A protein surface rich in serine and threonine poses a chemical problem: its small hydroxyl groups are already content in water, and they offer little hydrocarbon to bury. Our target, an HTH dtxR-type domain-containing protein from Hornefia, presents such a site, and our binder is a nanobody. All structures and binding effects described here are computed predictions rather than experimental measurements.

The target sequence, which may be one domain of the protein: MKLTSSHLKYLLAIYEIAKETPEVSSSGIARKLSVSKPSVSTMLVSLQERGFLVKERYGKVHLTDSGYQIARRISENVDTLVDNLPKTGLALTSGEIHAIACIVATEMPDKNFTSV

The starting nanobody: QVQLVESGGGLVQPGGRLRLSCAASGFTDDISAYQWYRQSPGTERELVAAIVVRDGETDYGDSVKGRFTISRDNAKTTVYLEMNSLKPEDTATYYCSAVTRSGEYWGRGTQVTVSS

Here is the predicted structure of the unmutated complex.
């Protein structure tokens, strides 16, 4: 089964939260992605079934090695986009640059992710 | 094909009420939750209400608690947002959303304008 853009957005979000805090929670994911708690719950179950993360008690989440490797590669693509978007000459804030990079990296992913 | 169609938007005076409807069709994955989001020009999209299919549990954005109610019909194909005590700040495009294991699906939106 293919990973969808939504699956990739969640993996990237979890990866980014983990760089900033020792614990990744369902509520933290919901806040970062501006999605409802049911949306987070549904997608975490889907990703856990596919072997990309583990849900623990109290809504805590850890990426597996497979999930981490996918999220890291997406994050590398985000970093590349962040470095290059300012060169377009568009008047973008750093927040807007990061948001656009995340959209592009997850909506137009490396084909190696979507053919699992 | 997957379709979410909103209706019931319009112009209403402050203190008024509206009922939005959303018809879902064409889904092949099970829907785990339905949601309403809204967005005003120049702002981020925000969660208004959510309802979990399995148990009927609801969640609401802080700014609408006690004024808005999400519900589903007996056939489970239509979702409603009952909006009471409407304020100018509620003026926005309202979007219906369905959550599946593949991600979120969105309608095209219906406009609600609260103005004297």
């Amino acid at each position: 089964m293919k990973l969808t853009s939504s699956h990739l957005k969640y993996l990237l979000a979890i990866y980014e939260i983990a760089k900033e805090t020792p614990e990744v929670s369902s509520s933290g994911i919901a806040r970062k992605l501006s999605v409802s708690k049911p949306s987070v719950s549904t997608m975490l179950v889907s990703l856990q079934e596919r072997g990309f993360l583990v849900k623990e008690r109290y809504g805590k989440v850890h990426l597996t090695d497979s999930g981490y490797q996918i999220a890291r590669r997406i994050s590398e693509n985000v970093d590349t986009l962040v470095d290059n978007l300012p060169k377009t000459g568009l008047a973008l804030t750093s927040g807007e640059i990061h948001a656009i990079a995340c959209i592009v990296a997850t909506e137009m992913p490396d084909k190696n992710f979507t053919s699992v | 094909q997957v379709q979410l169609v909103e209706s019931g938007g319009g112009l209403v005076q402050p203190g008024g009420r509206l009922r939005l409807s959303c018809a879902a069709s064409g889904f092949t994955d099970d829907i785990s939750a339905y949601q309403w989001y809204r967005q005003s020009p120049g702002t981020e999209r925000e969660l208004v209400a959510a309802i979990v299919v399995r148990d009927g549990e609801t969640d609401y954005g802080d700014s609408v608690k006690g004024r808005f109610t999400i519900s589903r019909d007996n056939a489970k194909t239509t979702v409603y947002l009952e909006m009471n005590s409407l304020k100018p700040e509620d003026t926005a495009t309202y979007y219906c959303s369905a959550v599946t294991r593949s991600g979120e699906y969105w309608g095209r939106g219906t406009q609600v304008t609260v103005s004297s």

Numbering runs sequentially along each chain, not by an antibody scheme. The site includes a target helix bearing Pro38, Ser39, Thr42, Met43, Ser46 and Glu49, the loop from Ser34 to Ser36 before it, and a stretch from Thr4 to His7. The nanobody meets it with its framework and its three binding loops, CDR1, CDR2 and CDR3. Each design mutates the best design so far and is judged against it.

## Design 1: position 32

Versus the starting nanobody, the serine 32 to methionine variant is predicted to be the weaker binder. In CDR1, Ser32 lies against target Thr42 and hydrogen-bonds to it. Methionine keeps only the packing, and neighbouring binder Ala33 loses its contact with target Pro38. The longer side chain may nudge the loop out of place. Serine stays.

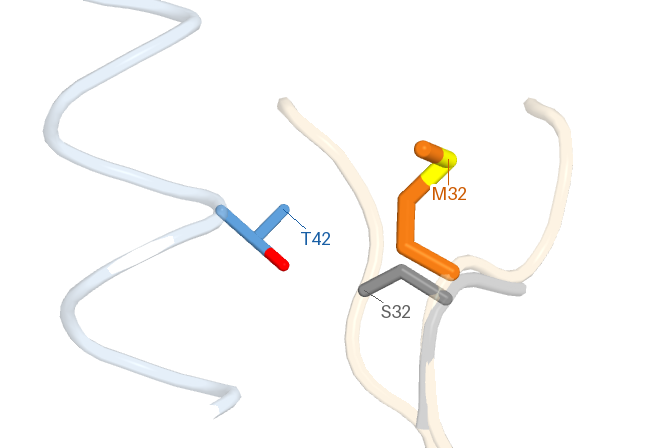
Serine 32 to methionine beside target Thr42, with the old side chain in gray, the new one in orange and the target in blue. Dashes in these pictures mark polar contacts in a single prediction; the text follows the consensus of the predictions, so the two can differ.

## Design 2: positions 99 and 100

Valine 99 to phenylalanine with threonine 100 to isoleucine: predicted binding is far down. In CDR3, Val99 rests on target Ser39 and Thr42, while Thr100 only grazes target Thr42 and Met43. The variant cannot be placed reliably on the target. An aromatic ring may be too large for the valine's space, but either mutation could be responsible, and neither is kept.

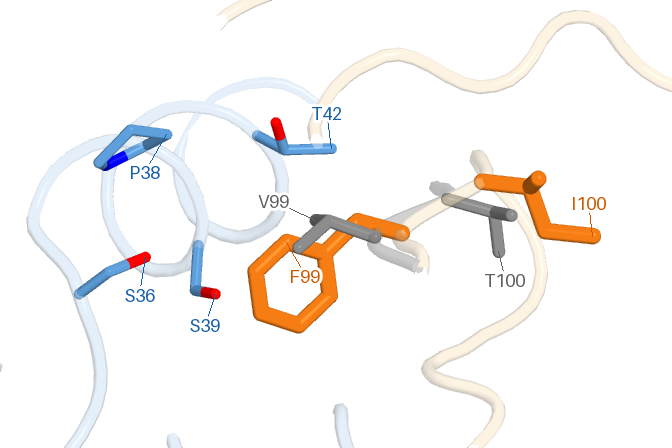
Valine 99 to phenylalanine and threonine 100 to isoleucine, laid onto the earlier pose near target Ser36, Pro38, Ser39 and Thr42.

## Design 3: position 32

The serine 32 to arginine variant loses much of its predicted affinity. Where serine makes a short-range hydrogen bond to target Thr42, the arginine variant has no dependable bound structure. A long, charged side chain plausibly fits poorly so close to the helix, and the mutation is dropped.

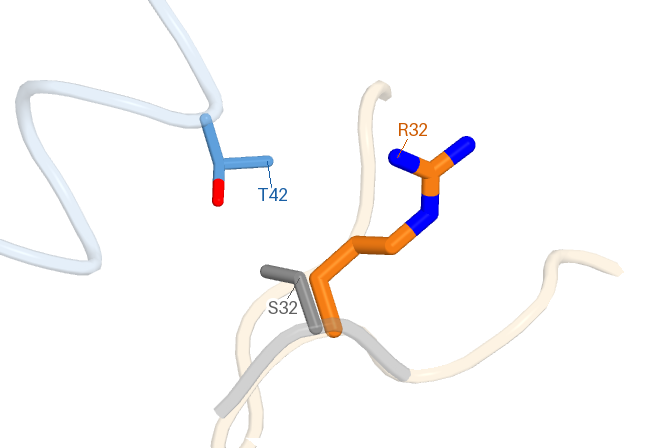
Serine 32 to arginine beside target Thr42.

## Design 4: position 104

In the modelled complex, glutamate 104 to tryptophan is a strongly affinity-reducing change. The CDR3 glutamate hydrogen-bonds to target Ser39, a natural pairing of carboxylate and hydroxyl. Tryptophan has no comparable acceptor, which may explain the loss, although its own contacts are too uncertain to read. Glutamate stays.

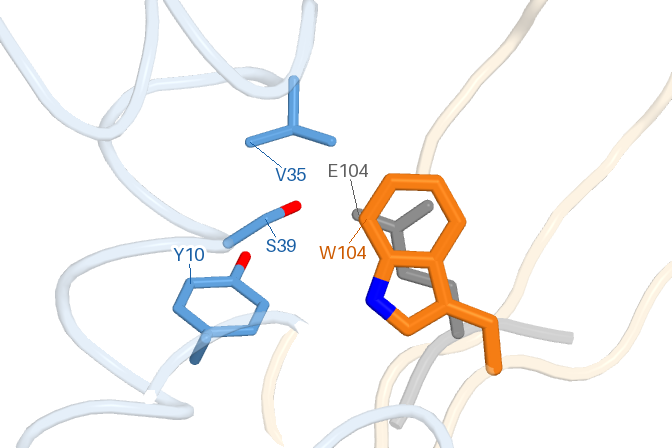
Glutamate 104 to tryptophan near target Tyr10, Val35 and Ser39.

## Design 5: positions 100 and 101

The prediction is that threonine 100 to glutamine, together with arginine 101 to lysine, strengthens binding. Glutamine, like threonine, only brushes target Thr42 and Met43. Lysine preserves the arginine's salt bridge with target Glu49 and its backbone hydrogen bonds to target His7 and Ser46, and it adds packing against Ser46.

A slimmer cation may settle closer to the helix while still pairing with the acid, but we cannot divide the credit between the mutations. Both are carried forward in the new best design so far.

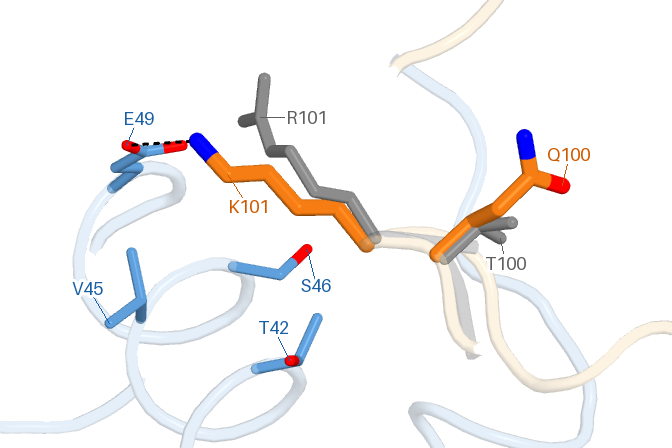
Threonine 100 to glutamine and arginine 101 to lysine near target Thr42, Val45, Ser46 and Glu49.

## Design 6: position 35

With glutamine 35 to asparagine, modelled binding to the target rises. This CDR1 amide hydrogen-bonds to target Ser36 and Ser39 both before and after it is shortened by a methylene group. The new contacts appear in the framework: binder Tyr37 now leans on target Val35, and binder Arg45 hydrogen-bonds to the backbone of target Leu33 and Ser34.

A shorter side chain holding the same partners may draw the framework closer, so it pays to look beyond the mutated residue. Asn35 joins Gln100 and Lys101 in the best design so far.

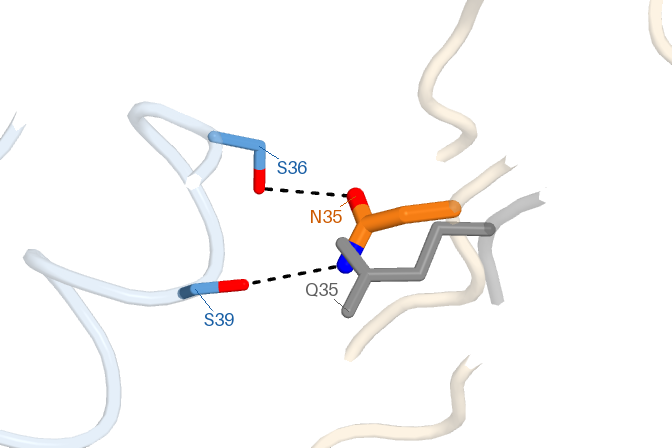
Glutamine 35 to asparagine beside target Ser36 and Ser39.

## Design 7: positions 99 and 102

Versus the best design so far, the variant with valine 99 to phenylalanine and serine 102 to arginine is predicted to be much the weaker binder. Beforehand, Val99 sits against target Ser39 and Thr42, and Ser102 makes a backbone hydrogen bond to target Thr4. Afterwards, no trustworthy arrangement emerges. Phenylalanine is common to this design and design 2, which makes it a suspect without isolating it. Both mutations are discarded.

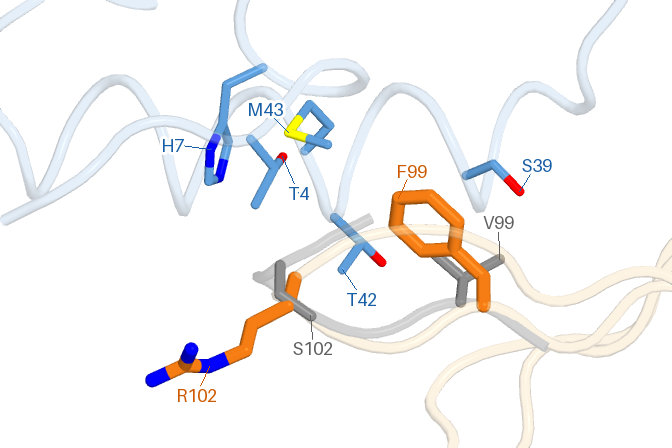
Valine 99 to phenylalanine and serine 102 to arginine near target Thr4, His7, Ser39, Thr42 and Met43.

## Design 8: positions 102 and 103

Serine 102 to threonine with glycine 103 to lysine: computed binding is sharply down. Next to the backbone bond from binder Ser102 to target Thr4, Gly103 lightly touches target Ser6 and Met43. The variant's position on the target is unresolved. Adding a branch at one residue and a long side chain at the next may distort CDR3, and neither is retained.

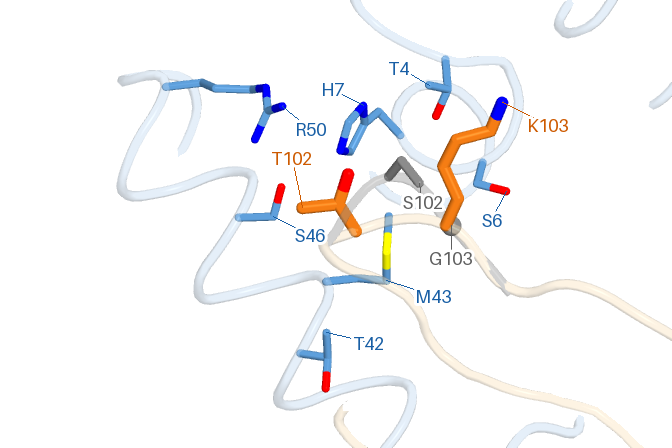
Serine 102 to threonine and glycine 103 to lysine, laid onto the earlier pose near target Thr4, Ser6, His7 and Met43.

## Design 9: positions 102 and 103

The variant with serine 102 to glutamate and glycine 103 to arginine loses a great deal of predicted affinity. Glutamate keeps the backbone hydrogen bond to target Thr4, and arginine lies against that same threonine in place of glycine's faint contacts with target Ser6 and Met43. These contacts do not explain so large a loss. The pair is set aside.

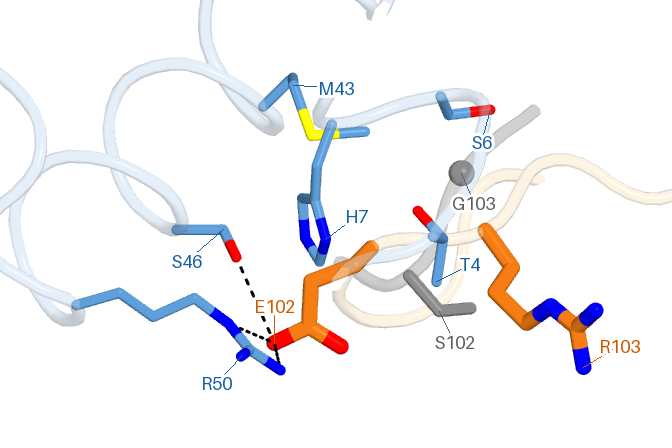
Serine 102 to glutamate and glycine 103 to arginine near target Thr4, Ser6, His7 and Met43.

## Design 10: position 103

Glycine 103 to aspartate is an affinity-reducing change in the computed complex. Aspartate gains packing on target Thr4 and a hydrogen bond to target Ser6, but binder Ser32 loses its hydrogen bond to target Thr42. The local gains may not repay the cost of stripping water from a charge or of restricting a flexible backbone. Glycine stays.

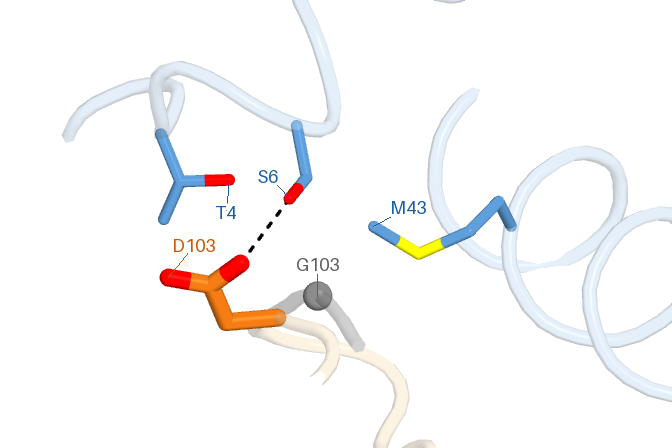
Glycine 103 to aspartate near target Thr4, Ser6 and Met43.

## Design 11: position 103

The expectation is that glycine 103 to tyrosine greatly weakens binding. Tyrosine rests on target Thr4 instead of skimming Ser6 and Met43, which hardly accounts for the result. Glycine can adopt backbone angles that other residues find costly, and CDR3 may rely on that freedom. Tyrosine is not kept.

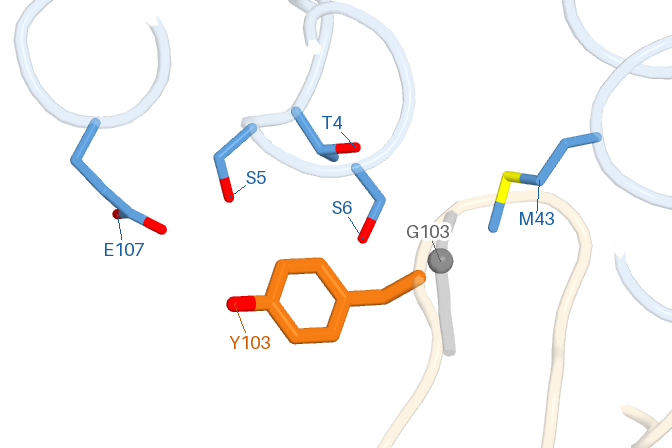
Glycine 103 to tyrosine near target Thr4, Ser5, Ser6, Met43 and Glu107.

## Design 12: positions 100 and 103

With glutamine 100 to arginine and glycine 103 to arginine, modelled binding drops steeply. Both original residues make only glancing contact around target Met43, yet the variant has no credible bound structure. Placing two large cations near binder Lys101 could crowd the loop or create repulsion within it. Neither goes forward.

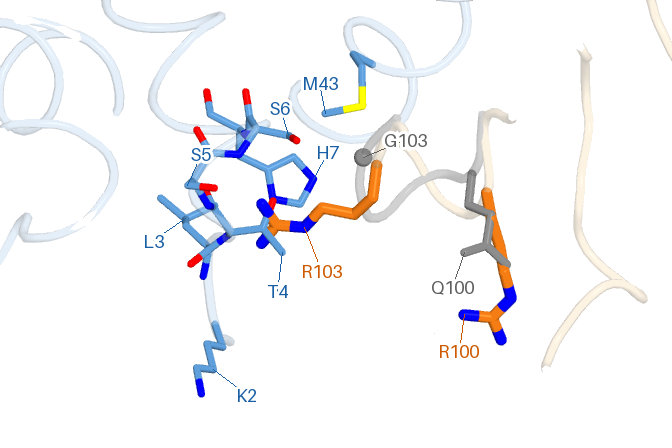
Glutamine 100 to arginine and glycine 103 to arginine, laid onto the earlier pose near target Lys2 through His7 and Met43.

## Design 13: positions 32 and 104

Against the best design so far, the variant with serine 32 to tyrosine and glutamate 104 to tyrosine is predicted to bind far more weakly. Binder Tyr32 touches target Thr42 without serine's hydrogen bond. Binder Tyr104 trades the hydrogen bond to target Ser39 for one to target Tyr10, and nestles against Tyr10, Val35, Ser39 and Met43.

Broader contact need not mean a better fit. Bulk at position 32, loss of the carboxylate at 104, or both may outweigh it, and the pair is dropped.

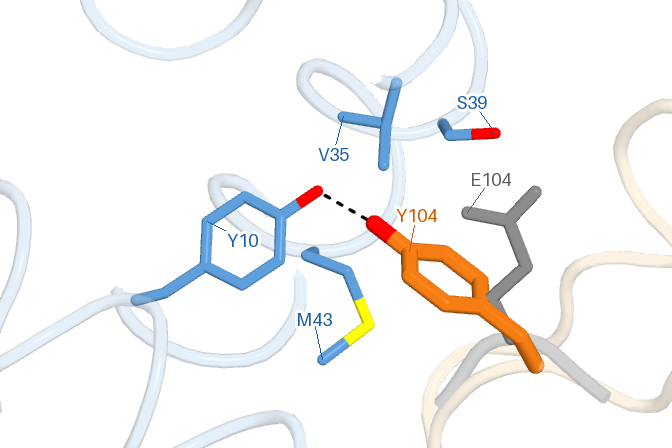
Glutamate 104 to tyrosine among target Tyr10, Val35, Ser39 and Met43.

## Design 14: positions 33 and 103

Alanine 33 to valine with glycine 103 to glutamine: predicted binding is down. Valine turns a marginal CDR1 contact with target Pro38 into real packing. Glutamine lies against target Thr4 and hydrogen-bonds to Thr4 and Ser5, while binder Glu104 gains a backbone hydrogen bond to target Ser6.

In exchange, binder Ser32 loses its hydrogen bond to target Thr42, and binder Lys101 loses its backbone bond to target His7 and its packing on Ser46. The new contacts seem to come at the expense of the existing fit. Neither mutation is kept.

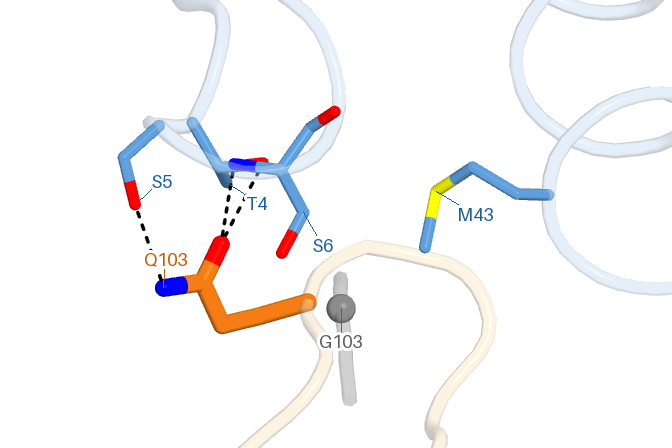
Glycine 103 to glutamine near target Thr4, Ser5, Ser6 and Met43.

## Design 15: positions 50 and 104

The variant with alanine 50 to leucine and glutamate 104 to valine loses much of its computed affinity. Ala50, in CDR2, sits against target Pro38, and binder Glu104 hydrogen-bonds to target Ser39. Leucine may overfill the first space, and a valine side chain cannot make the bond, but without a reliable structure the cause remains open. Both are discarded.

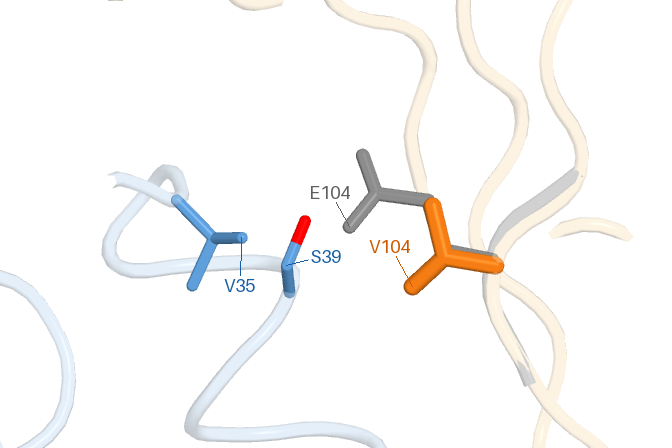
Glutamate 104 to valine, laid onto the earlier pose near target Val35 and Ser39.

## Design 16: position 103

Glycine 103 to arginine is predicted to be a strongly affinity-reducing change. Glycine's light contact with target Ser6 and Met43 gives way to a complex too uncertain to interpret. This design isolates a mutation present in designs 9 and 12, so Arg103 could suffice to explain those losses, whatever its partners do. Glycine stays.

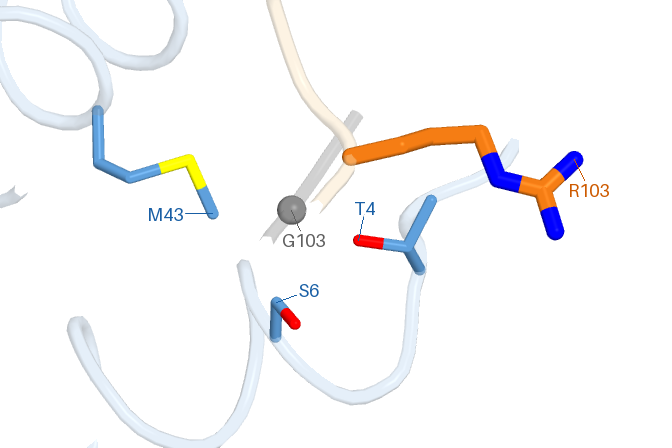
Glycine 103 to arginine near target Thr4, Ser6 and Met43.

## Design 17: position 32

The prediction is that serine 32 to asparagine leaves binding about unchanged. Asparagine still lies against target Thr42 but lacks serine's hydrogen bond. That bond therefore looks dispensable, and size better explains the losses with methionine and arginine. With no clear gain, the best design so far keeps serine.

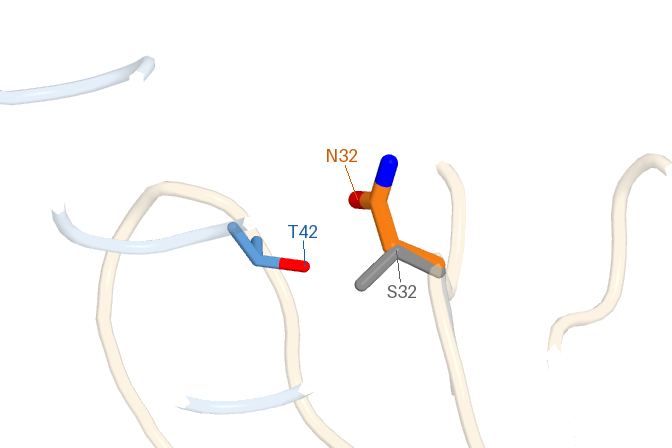
Serine 32 to asparagine beside target Thr42.

## Design 18: position 52

With valine 52 to leucine, modelled binding falls. Either side chain at this CDR2 position rests on target Pro38, so the contacts do not explain the difference. The shorter valine may simply match the rigid proline ring better, and it is retained.

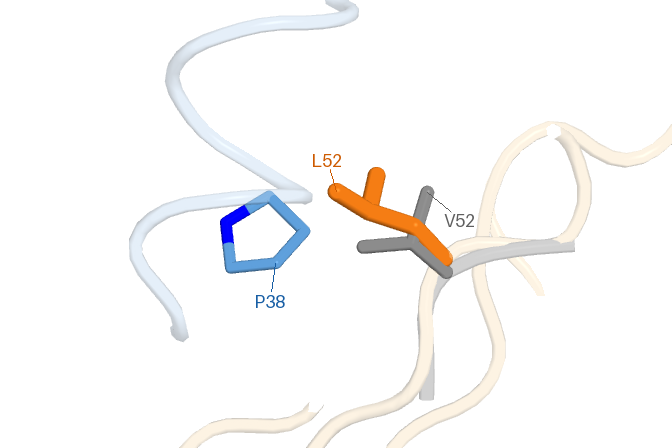
Valine 52 to leucine beside target Pro38.

## The final design

The best design overall is design 6, which carries glutamine 35 to asparagine, threonine 100 to glutamine and arginine 101 to lysine. It is predicted to bind far better than the starting nanobody, and its interface is modelled with confidence.

Its sequence: QVQLVESGGGLVQPGGRLRLSCAASGFTDDISAYNWYRQSPGTERELVAAIVVRDGETDYGDSVKGRFTISRDNAKTTVYLEMNSLKPEDTATYYCSAVQKSGEYWGRGTQVTVSS

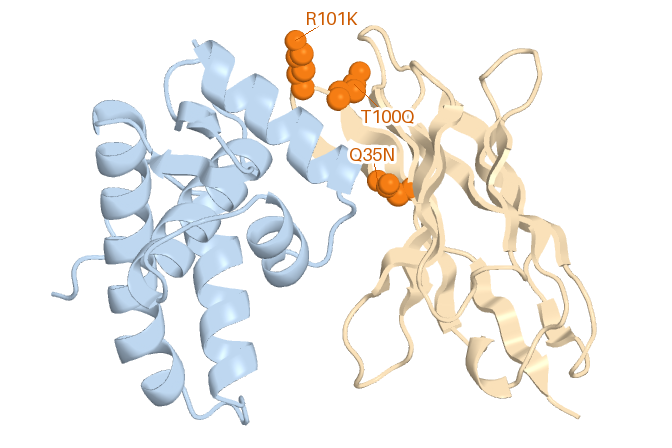
The final complex, with the target in pale blue, the binder in pale orange and the side chains that differ from the start as orange spheres.

## What this target wants

The predictions favor well-placed polar groups. On the binder, these are a short amide at 35 for target Ser36 and Ser39, a carboxylate at 104 for Ser39, and lysine at 101, tested together with glutamine at 100, for Ser46 and Glu49. Backbone hydrogen bonds tie binder positions 101 and 102 to target His7, Ser46 and Thr4, while framework Tyr37, Arg45 and Leu47 hold the target stretch from Leu33 to Ser36.

For packing, they favor compact side chains: binder Ala50 and Val52 on target Pro38, binder Val99 on target Ser39 and Thr42, and serine or asparagine at binder position 32. Binder position 103 is best left as glycine, since every design that replaces it is predicted to bind less well. The predictions also argue against long side chains at 32, leucine at 52 and aromatic or hydrophobic residues at 104, and less certainly, because they appear only in pairs, against phenylalanine at 99 and leucine at 50.